The starting design was a 69-residue minibinder with three helices, set against a nitrogen-fixing NifU domain protein from Desulfarculaceae.

Target sequence: MEQHHTHDVEHDLQEAREAGLSDEFYAHALTPQNVGMLPNPDGHAMPKGACGDYIELFLRIDDDLITDARFMPEGCLNTVACGSAVTSLAKGASLREAAEIDAERIEGLLGGLHKDHRHCAVLAAATLKAAIRDYLKKRSEPWKRPYAK

Starting binder sequence: DEEERLERFFEKQFARKPPIIESMSSDRLRRIYKRISDNPDDDDNSPMRKIILDFIEEFLEEREREKDQ

Backbone model:
């Protein structure tokens, strides 16, 4: 049952034809940066989006600096592009700087999104904040972490 | 398991992306190709990047051959 839905392809084609989206958006959507997973991530999150979309985000954090960020998306091309954008903004950022990355910053890197798909940027920003919160919680409660890291 | 998740992701993306690329004008495809090519990947993780760039290049070449008939 894990077959491709023709609905997904048709939806992607309709968005491409209607949106007038930038070349920057399509560079991120077609060849997303930072796709993948990290083993034993320092911060991890996968909150569900309103449409059943999600971004799973993995952070490597050293001295409150995000040294690596990877993601696995489930959703439309907008979700893919937003995951690429948010991880690109997060890499090299301090936790304080990364916590300030909002939907507007993500949209700006992509050259804009239609407002019907702005929720993908909101999801990406929320996922990043959740991953940072996951790190901070685990750091404050080291006795609850698996011993072999 | 990680390899399986990544493989499923790439299979989905491979099926979804050719129709989108084929819907674009050649001028737009050339701009996007250049933008992807000029933005080097710091991970060398790019079987998908190579596949997409090769597809765009081959598609543009096919369009040029059709014009020359």
């Amino acid at each position: 049952m894990e077959q491709h839905h023709t609905h997904d392809v048709e939806h992607d084609l309709q968005e491409a034809r209607e949106a007038g989206l930038s070349d920057e958006f399509y560079a991120h959507a077609l060849t997303p940066q930072n796709v993948g997973m990290l083993p034993n991530p320092d911060g991890h999150a996968m909150p569900k989006g309103a449409c059943g979309d999600y971004i799973e985000l993995f952070l490597r954090i050293d001295d409150d600096l995000i040294t690596d960020a990877r993601f696995m998306p489930e959703g439309c091309l907008n979700t893919v592009a937003c995951g690429s954008a948010v991880t690109s903004l997060a890499k090299g950022a301090s936790l304080r700087e990364a916590a300030e990355i909002d939907a507007e910053r993500i949209e700006g890197l992509l050259g804009g999104l239609h407002k019907d798909h702005r929720h993908c940027a909101v999801l990406a920003a929320a996922t990043l904040k959740a991953a940072i919160r996951d790190y901070l919680k685990k750091r404050s409660e080291p006795w609850k972490r698996p011993y072999a890291k | 398991d990680e390899e399986e998740r990544l493989e499923r992701f790439f299979e989905k993306q491979f099926a979804r992306k050719p129709p989108i690329i084929e819907s674009m004008s050649s001028d737009r495809l050339r701009r996007i190709y250049k933008r992807i090519s000029d933005n080097p990947d710091d991970d060398d993780n790019s079987p998908m990047r190579k596949i997409i760039l090769d597809f765009i290049e081959e598609f543009l070449e096919e369009r040029e051959r059709e014009k020359d008939q």

The binder's first helix ran from target M37 and M72, past E74, to Y26 and L30. Its second helix lay along target D23, E24 and A27, and its third reached target T31 through I52. All structures and binding changes were predicted computationally, and none was confirmed by measurement. Each design was made from the template, the best design up to that point, and all substitutions were in the binder.

As a variant of the starting template, E2N/Q13K/I20V was predicted to be a much weaker binder. Binder E2 had rested on target M37, Q13 had grazed target A29, L77 and V80, and I20 had nestled against target D12, Y26 and L77. The variant could not be placed reliably, so its contacts offered no explanation. The template was retained.

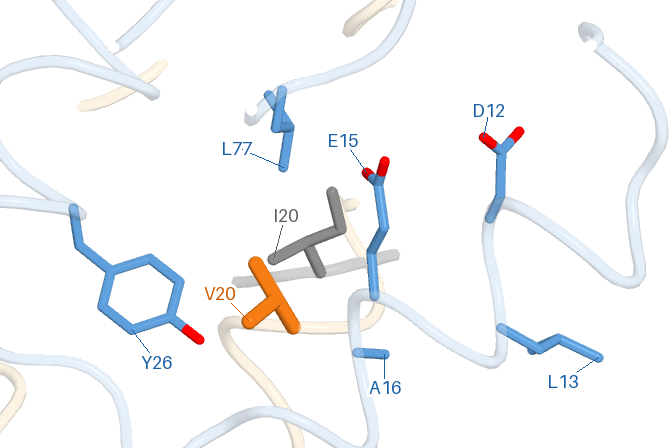
I20V near target D12, Y26 and L77, with the old side chain in gray, the new one in orange and target residues in blue. Only one of the repeated predictions is pictured each time, with dashes for its possible hydrogen bonds; only those that persist from model to model count as bonds in the text.

In the K12R/K17R/R31E design, the modelled bond with the target was far weaker than in the template. Binder R12 preserved the salt bridge to target E74, but R17 lost the lysine's hydrogen bonds to the backbone of target A29 and L30. R31E replaced a salt bridge to target D23 with a like charge, a plausible source of repulsion. The binder shifted, and the design was dropped.

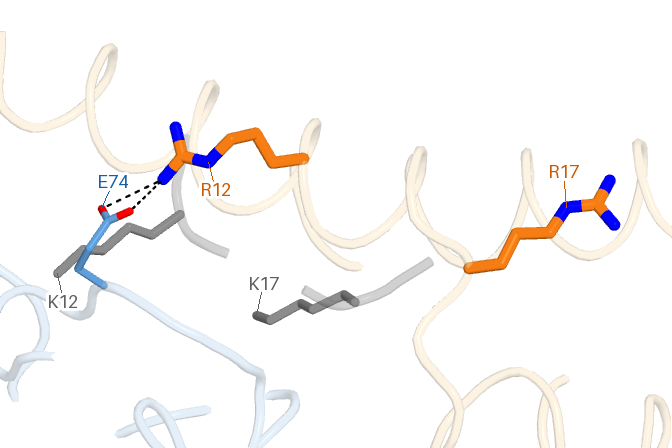
K17R and K12R with target E74, the old binder overlaid on the new pose.

The S25P/D42L design's predicted affinity sank well below the template's. Binder position 25 had no stable target contact in either form, though proline may have constrained its loop. D42L traded a salt bridge with target K91 for contact with target T31. The pose moved, binder K12 lost its pairing with target E74, and neither substitution was kept.

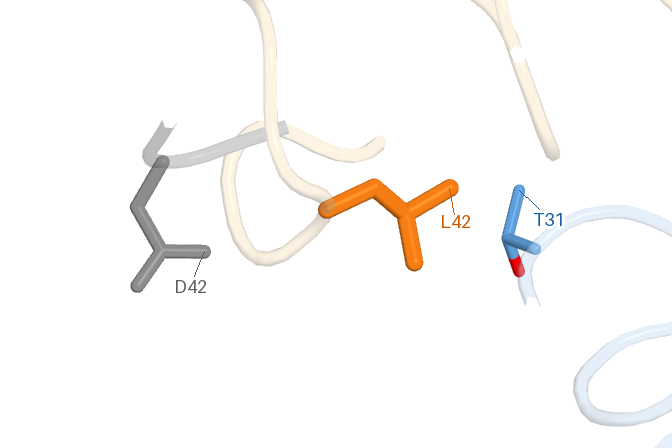
D42L and target T31, with the old binder laid onto the new pose.

For L6Y/A15N/D41T, no effect on affinity was expected. The larger binder Y6 added target V35 and G36 to the leucine's contact with M72, and T41 settled against target Q33. However, binder R5 lost target M72, and N15 gave up a faint touch on target V9. The gains and losses may have cancelled, and the template stood.

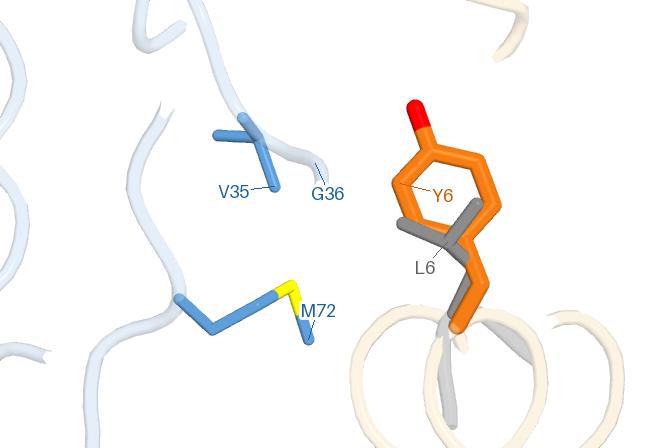
L6Y beside target V35, G36 and M72.

After K12E/A15S/M24T, the binder was predicted to bind much more loosely. Reversing the charge at binder position 12 removed the salt bridge to target E74 and probably made that approach unfavorable. S15 made no lasting contact, while T24 stayed against target Y26 and gained a hydrogen bond to it. The pose shifted, breaking the bond from binder R16 to the target G75 backbone. The design was set aside.

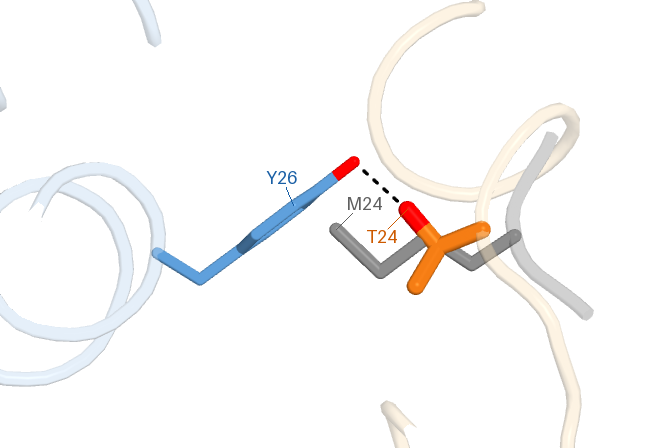
M24T at target Y26, with the old binder superimposed on the new pose.

When R5W/K17F/R35V was applied, the modelled hold on the target strengthened. Binder W5 kept contact with target M72 but gave up M37 and a salt bridge to E56. F17 only brushed target L30, without the lysine's backbone hydrogen bonds, and V35 kept target A27 while losing D23 and a salt bridge to E24. Elsewhere, binder E2 and Q13 gained hydrogen bonds to the backbone of target M37 and A29, respectively, and binder F9 reached target P32. Replacing long, charged side chains with nonpolar ones may have seated the helices better, though no single substitution could be credited. This design became the template.

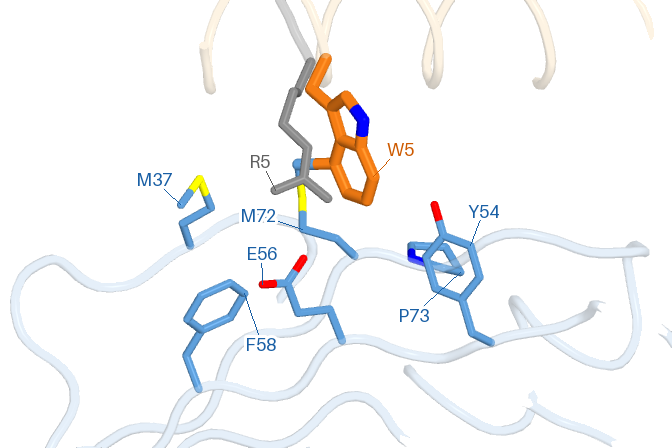
R5W among target M37, Y54, E56, F58, M72 and P73.

As a variant of this template, E2Y/F17M was computed to be an equally effective binder. Binder Y2 spread across target G36, M37 and M72, perhaps making up for the glutamate's lost backbone hydrogen bond. M17, like the phenylalanine, only skimmed target L30. Neither substitution was carried forward.

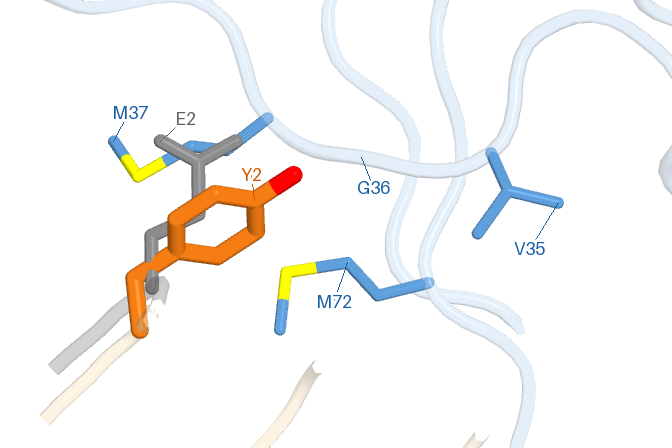
E2Y with target V35, G36, M37 and M72.

In the L6V/A15P/S23A design, the predicted bond was weaker than in the template. All three binder positions were marginal to the interface before and after. Even so, binder E2 and Q13 lost their hydrogen bonds to the target backbone, and F9 left target P32. Proline, which cannot donate a helical hydrogen bond, may have distorted the first helix. The template was unchanged.

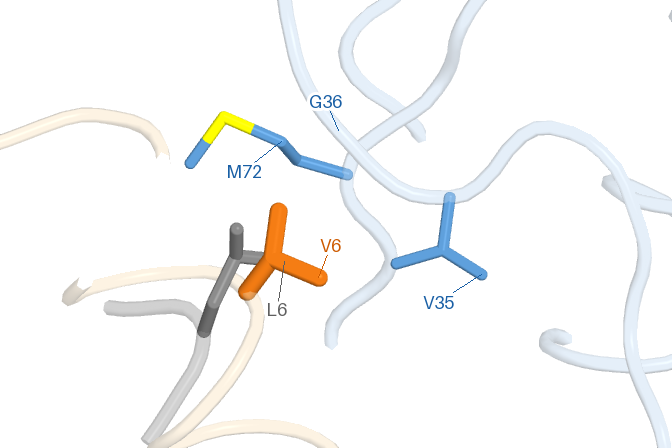
L6V near target V35, G36 and M72.

The E2N/R31M design's affinity was predicted to fall below the template's. The shorter binder N2 still lay against target M37 but no longer hydrogen-bonded to its backbone. Neutral M31 could not form the salt bridge to target D23 and scarcely reached it. Either polar loss could have accounted for the decline, and the design was discarded.

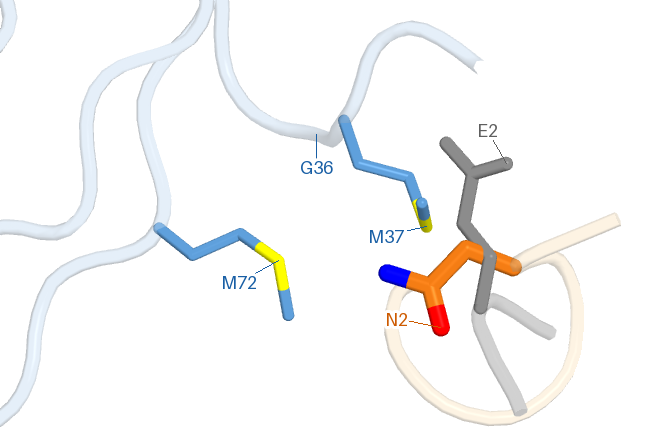
E2N beside target G36, M37 and M72.

The computed effect of M24Y/R31K on affinity was strongly detrimental. Binder Y24 stayed against target Y26 and added a hydrogen bond. K31 kept its positive charge yet lost the salt bridge to target D23, suggesting that arginine's reach and broad guanidinium group mattered. These contacts did not fully explain so large a drop. The template was kept.

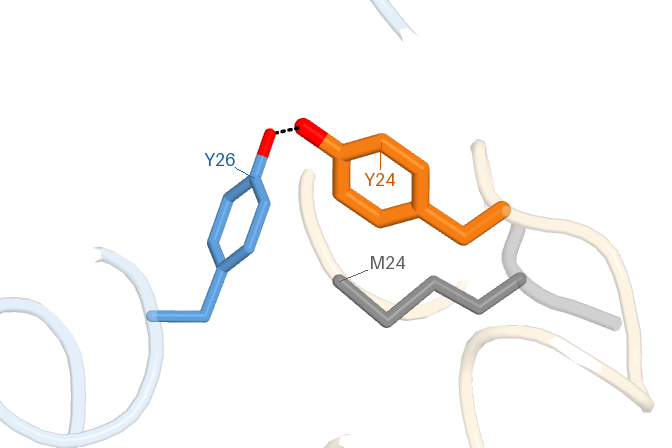
M24Y next to target Y26.

After E2V/Q13F, the binder was expected to bind far more loosely. Binder V2 lost the backbone hydrogen bond and most of the contact with target M37. F13 lay against target A29, L30 and P32, but could not replace the glutamine's hydrogen bond to the A29 backbone. Its ring may also have crowded its neighbors, since binder F9 left target P32 and K12 parted from target E74. Both substitutions were dropped.

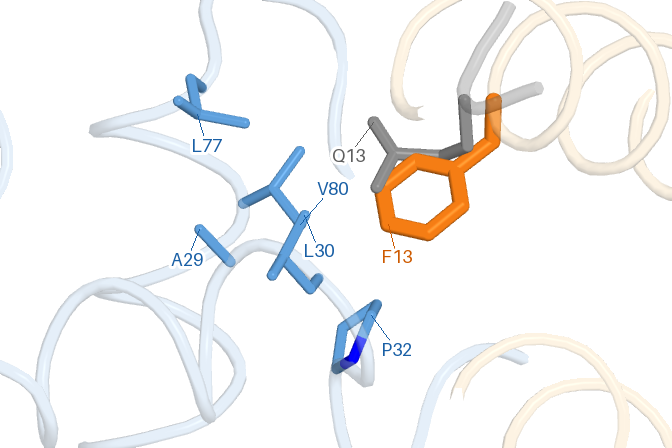
Q13F among target A29, L30, P32, L77 and V80.

With F9W/N39M applied, the predicted grip on the target strengthened. Binder W9 kept target P32 and V35 while giving up P73 and V80. Where N39 had only grazed target Q33, the longer, nonpolar M39 lay across target A27, H28 and Q33. Further along that loop, binder N45 formed a backbone-to-backbone hydrogen bond with target N34, and S46 bonded to target Q33. Better anchoring of the loop was a plausible cause, although the two substitutions were not separated. This design became the template.

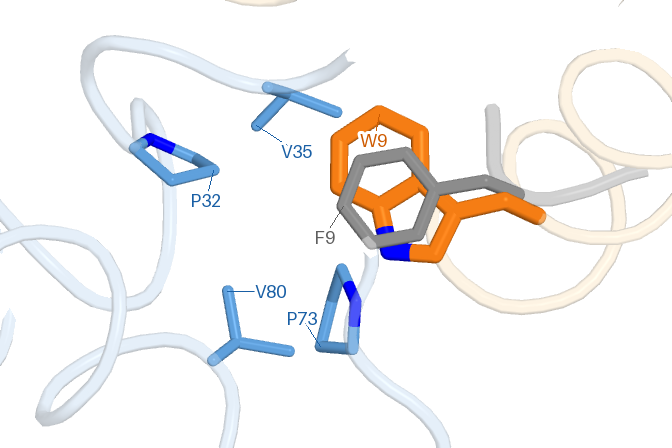
F9W with target P32, V35, P73 and V80.

As a variant of the new template, R16H/I20V was a weaker binder in the prediction. Binder R16 had hydrogen-bonded to the target G75 backbone and leaned on L77, whereas the shorter H16 held no stable contact. V20 kept target Y26 but lost L30 and L77. Binder Q13 and N45 also lost their hydrogen bonds to the target, and the template stayed.

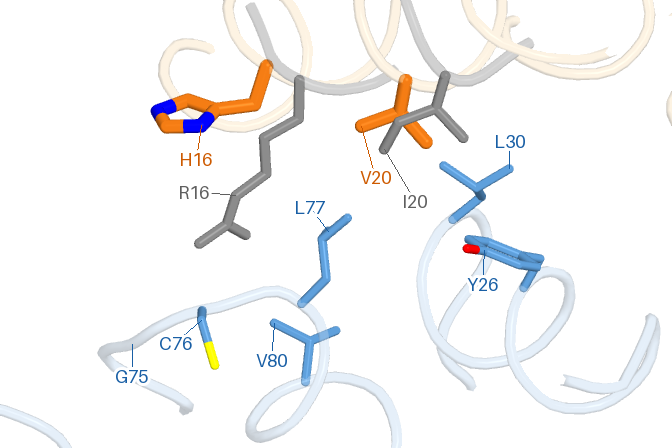
I20V and R16H near target Y26, L30, G75, L77 and V80.

In the R16W/R49L/I52R design, the computed bond was far weaker than in the template. Binder W16 covered target L77 and V80 but lacked the hydrogen bond to G75, and L49 remained peripheral. R52 bonded to the target L30 backbone and still met T31, but put a charge where isoleucine had made nonpolar contact with both. Binder N45 again lost its bonds to target N34 and R70. The design was not kept.

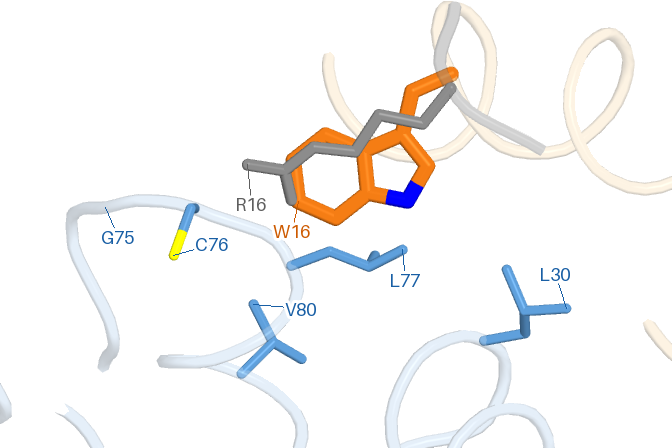
R16W beside target L30, G75, C76, L77 and V80.

The K12R/I20V design's predicted affinity stayed level with the template's. Binder R12 maintained the salt bridge to target E74, and V20 again kept only target Y26. Both conservative changes thus appeared tolerable, which pointed to R16H as the likelier cause of the R16H/I20V decline. The template was retained.

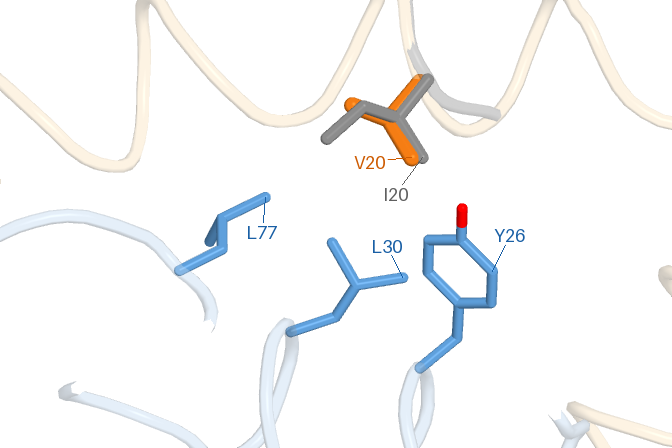
I20V with target Y26, L30 and L77.

The expected effect of I21K/R28K/I32P on affinity was severely detrimental. Binder I21 had lightly touched target L30, and I32 had rested on target D23. R28 had bonded to the backbone of target L21 and S22, paired with D23 and lain against Y26. No dependable pose emerged for the variant. Lysine could hardly have reproduced that network, and proline may have broken the second helix, but the causes could not be separated. The design was dropped.

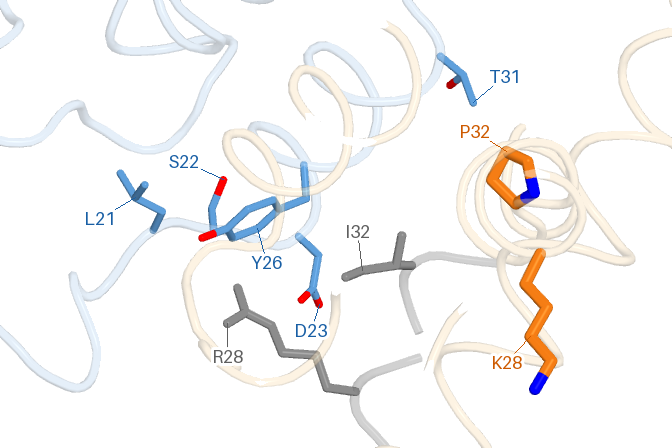
R28K and I32P near target L21, S22, D23, Y26 and T31, with the variant laid onto the earlier design's pose.

The best design overall carried R5W, F9W, K17F, R35V and N39M. It had a confidently modelled interface and was predicted to bind far better than the start.

Final binder sequence: DEEEWLERWFEKQFARFPPIIESMSSDRLRRIYKVISDMPDDDDNSPMRKIILDFIEEFLEEREREKDQ

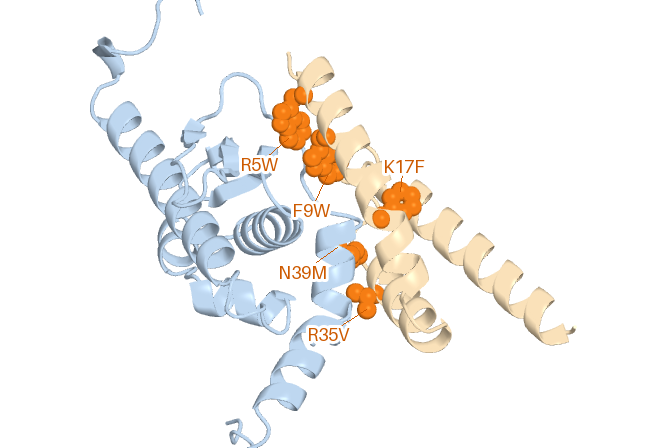
The final complex, with the target in pale blue, the binder in pale orange and side chains that differ from the start as orange spheres.

The predictions favored nonpolar coverage of this target, held in place by specific polar bonds. Binder W5 and W9 together covered target P32, V35, M72 and P73, while V35, I36, M39 and I52 lined the target stretch from E24 to Q33. Binder M24 and either isoleucine or valine at position 20 met target Y26. Among the polar positions, the predictions favored arginine at binder 28 and 31 for target D23, and lysine or arginine at 12 for target E74. They also favored R16 and Q13 for the backbone of target G75 and A29, with the binder's N45 and S46 engaging target N34, R70 and Q33. Binder position 2 appeared to accept glutamate or tyrosine against target M37.

Designs fared worse in the predictions when they put acidic residues opposite target D23 or E74, proline in a helix, or smaller side chains at binder position 2. The same held when aromatic rings replaced the hydrogen-bonding side chains at binder 13 or 16. Since every design combined substitutions, these preferences remained inferences.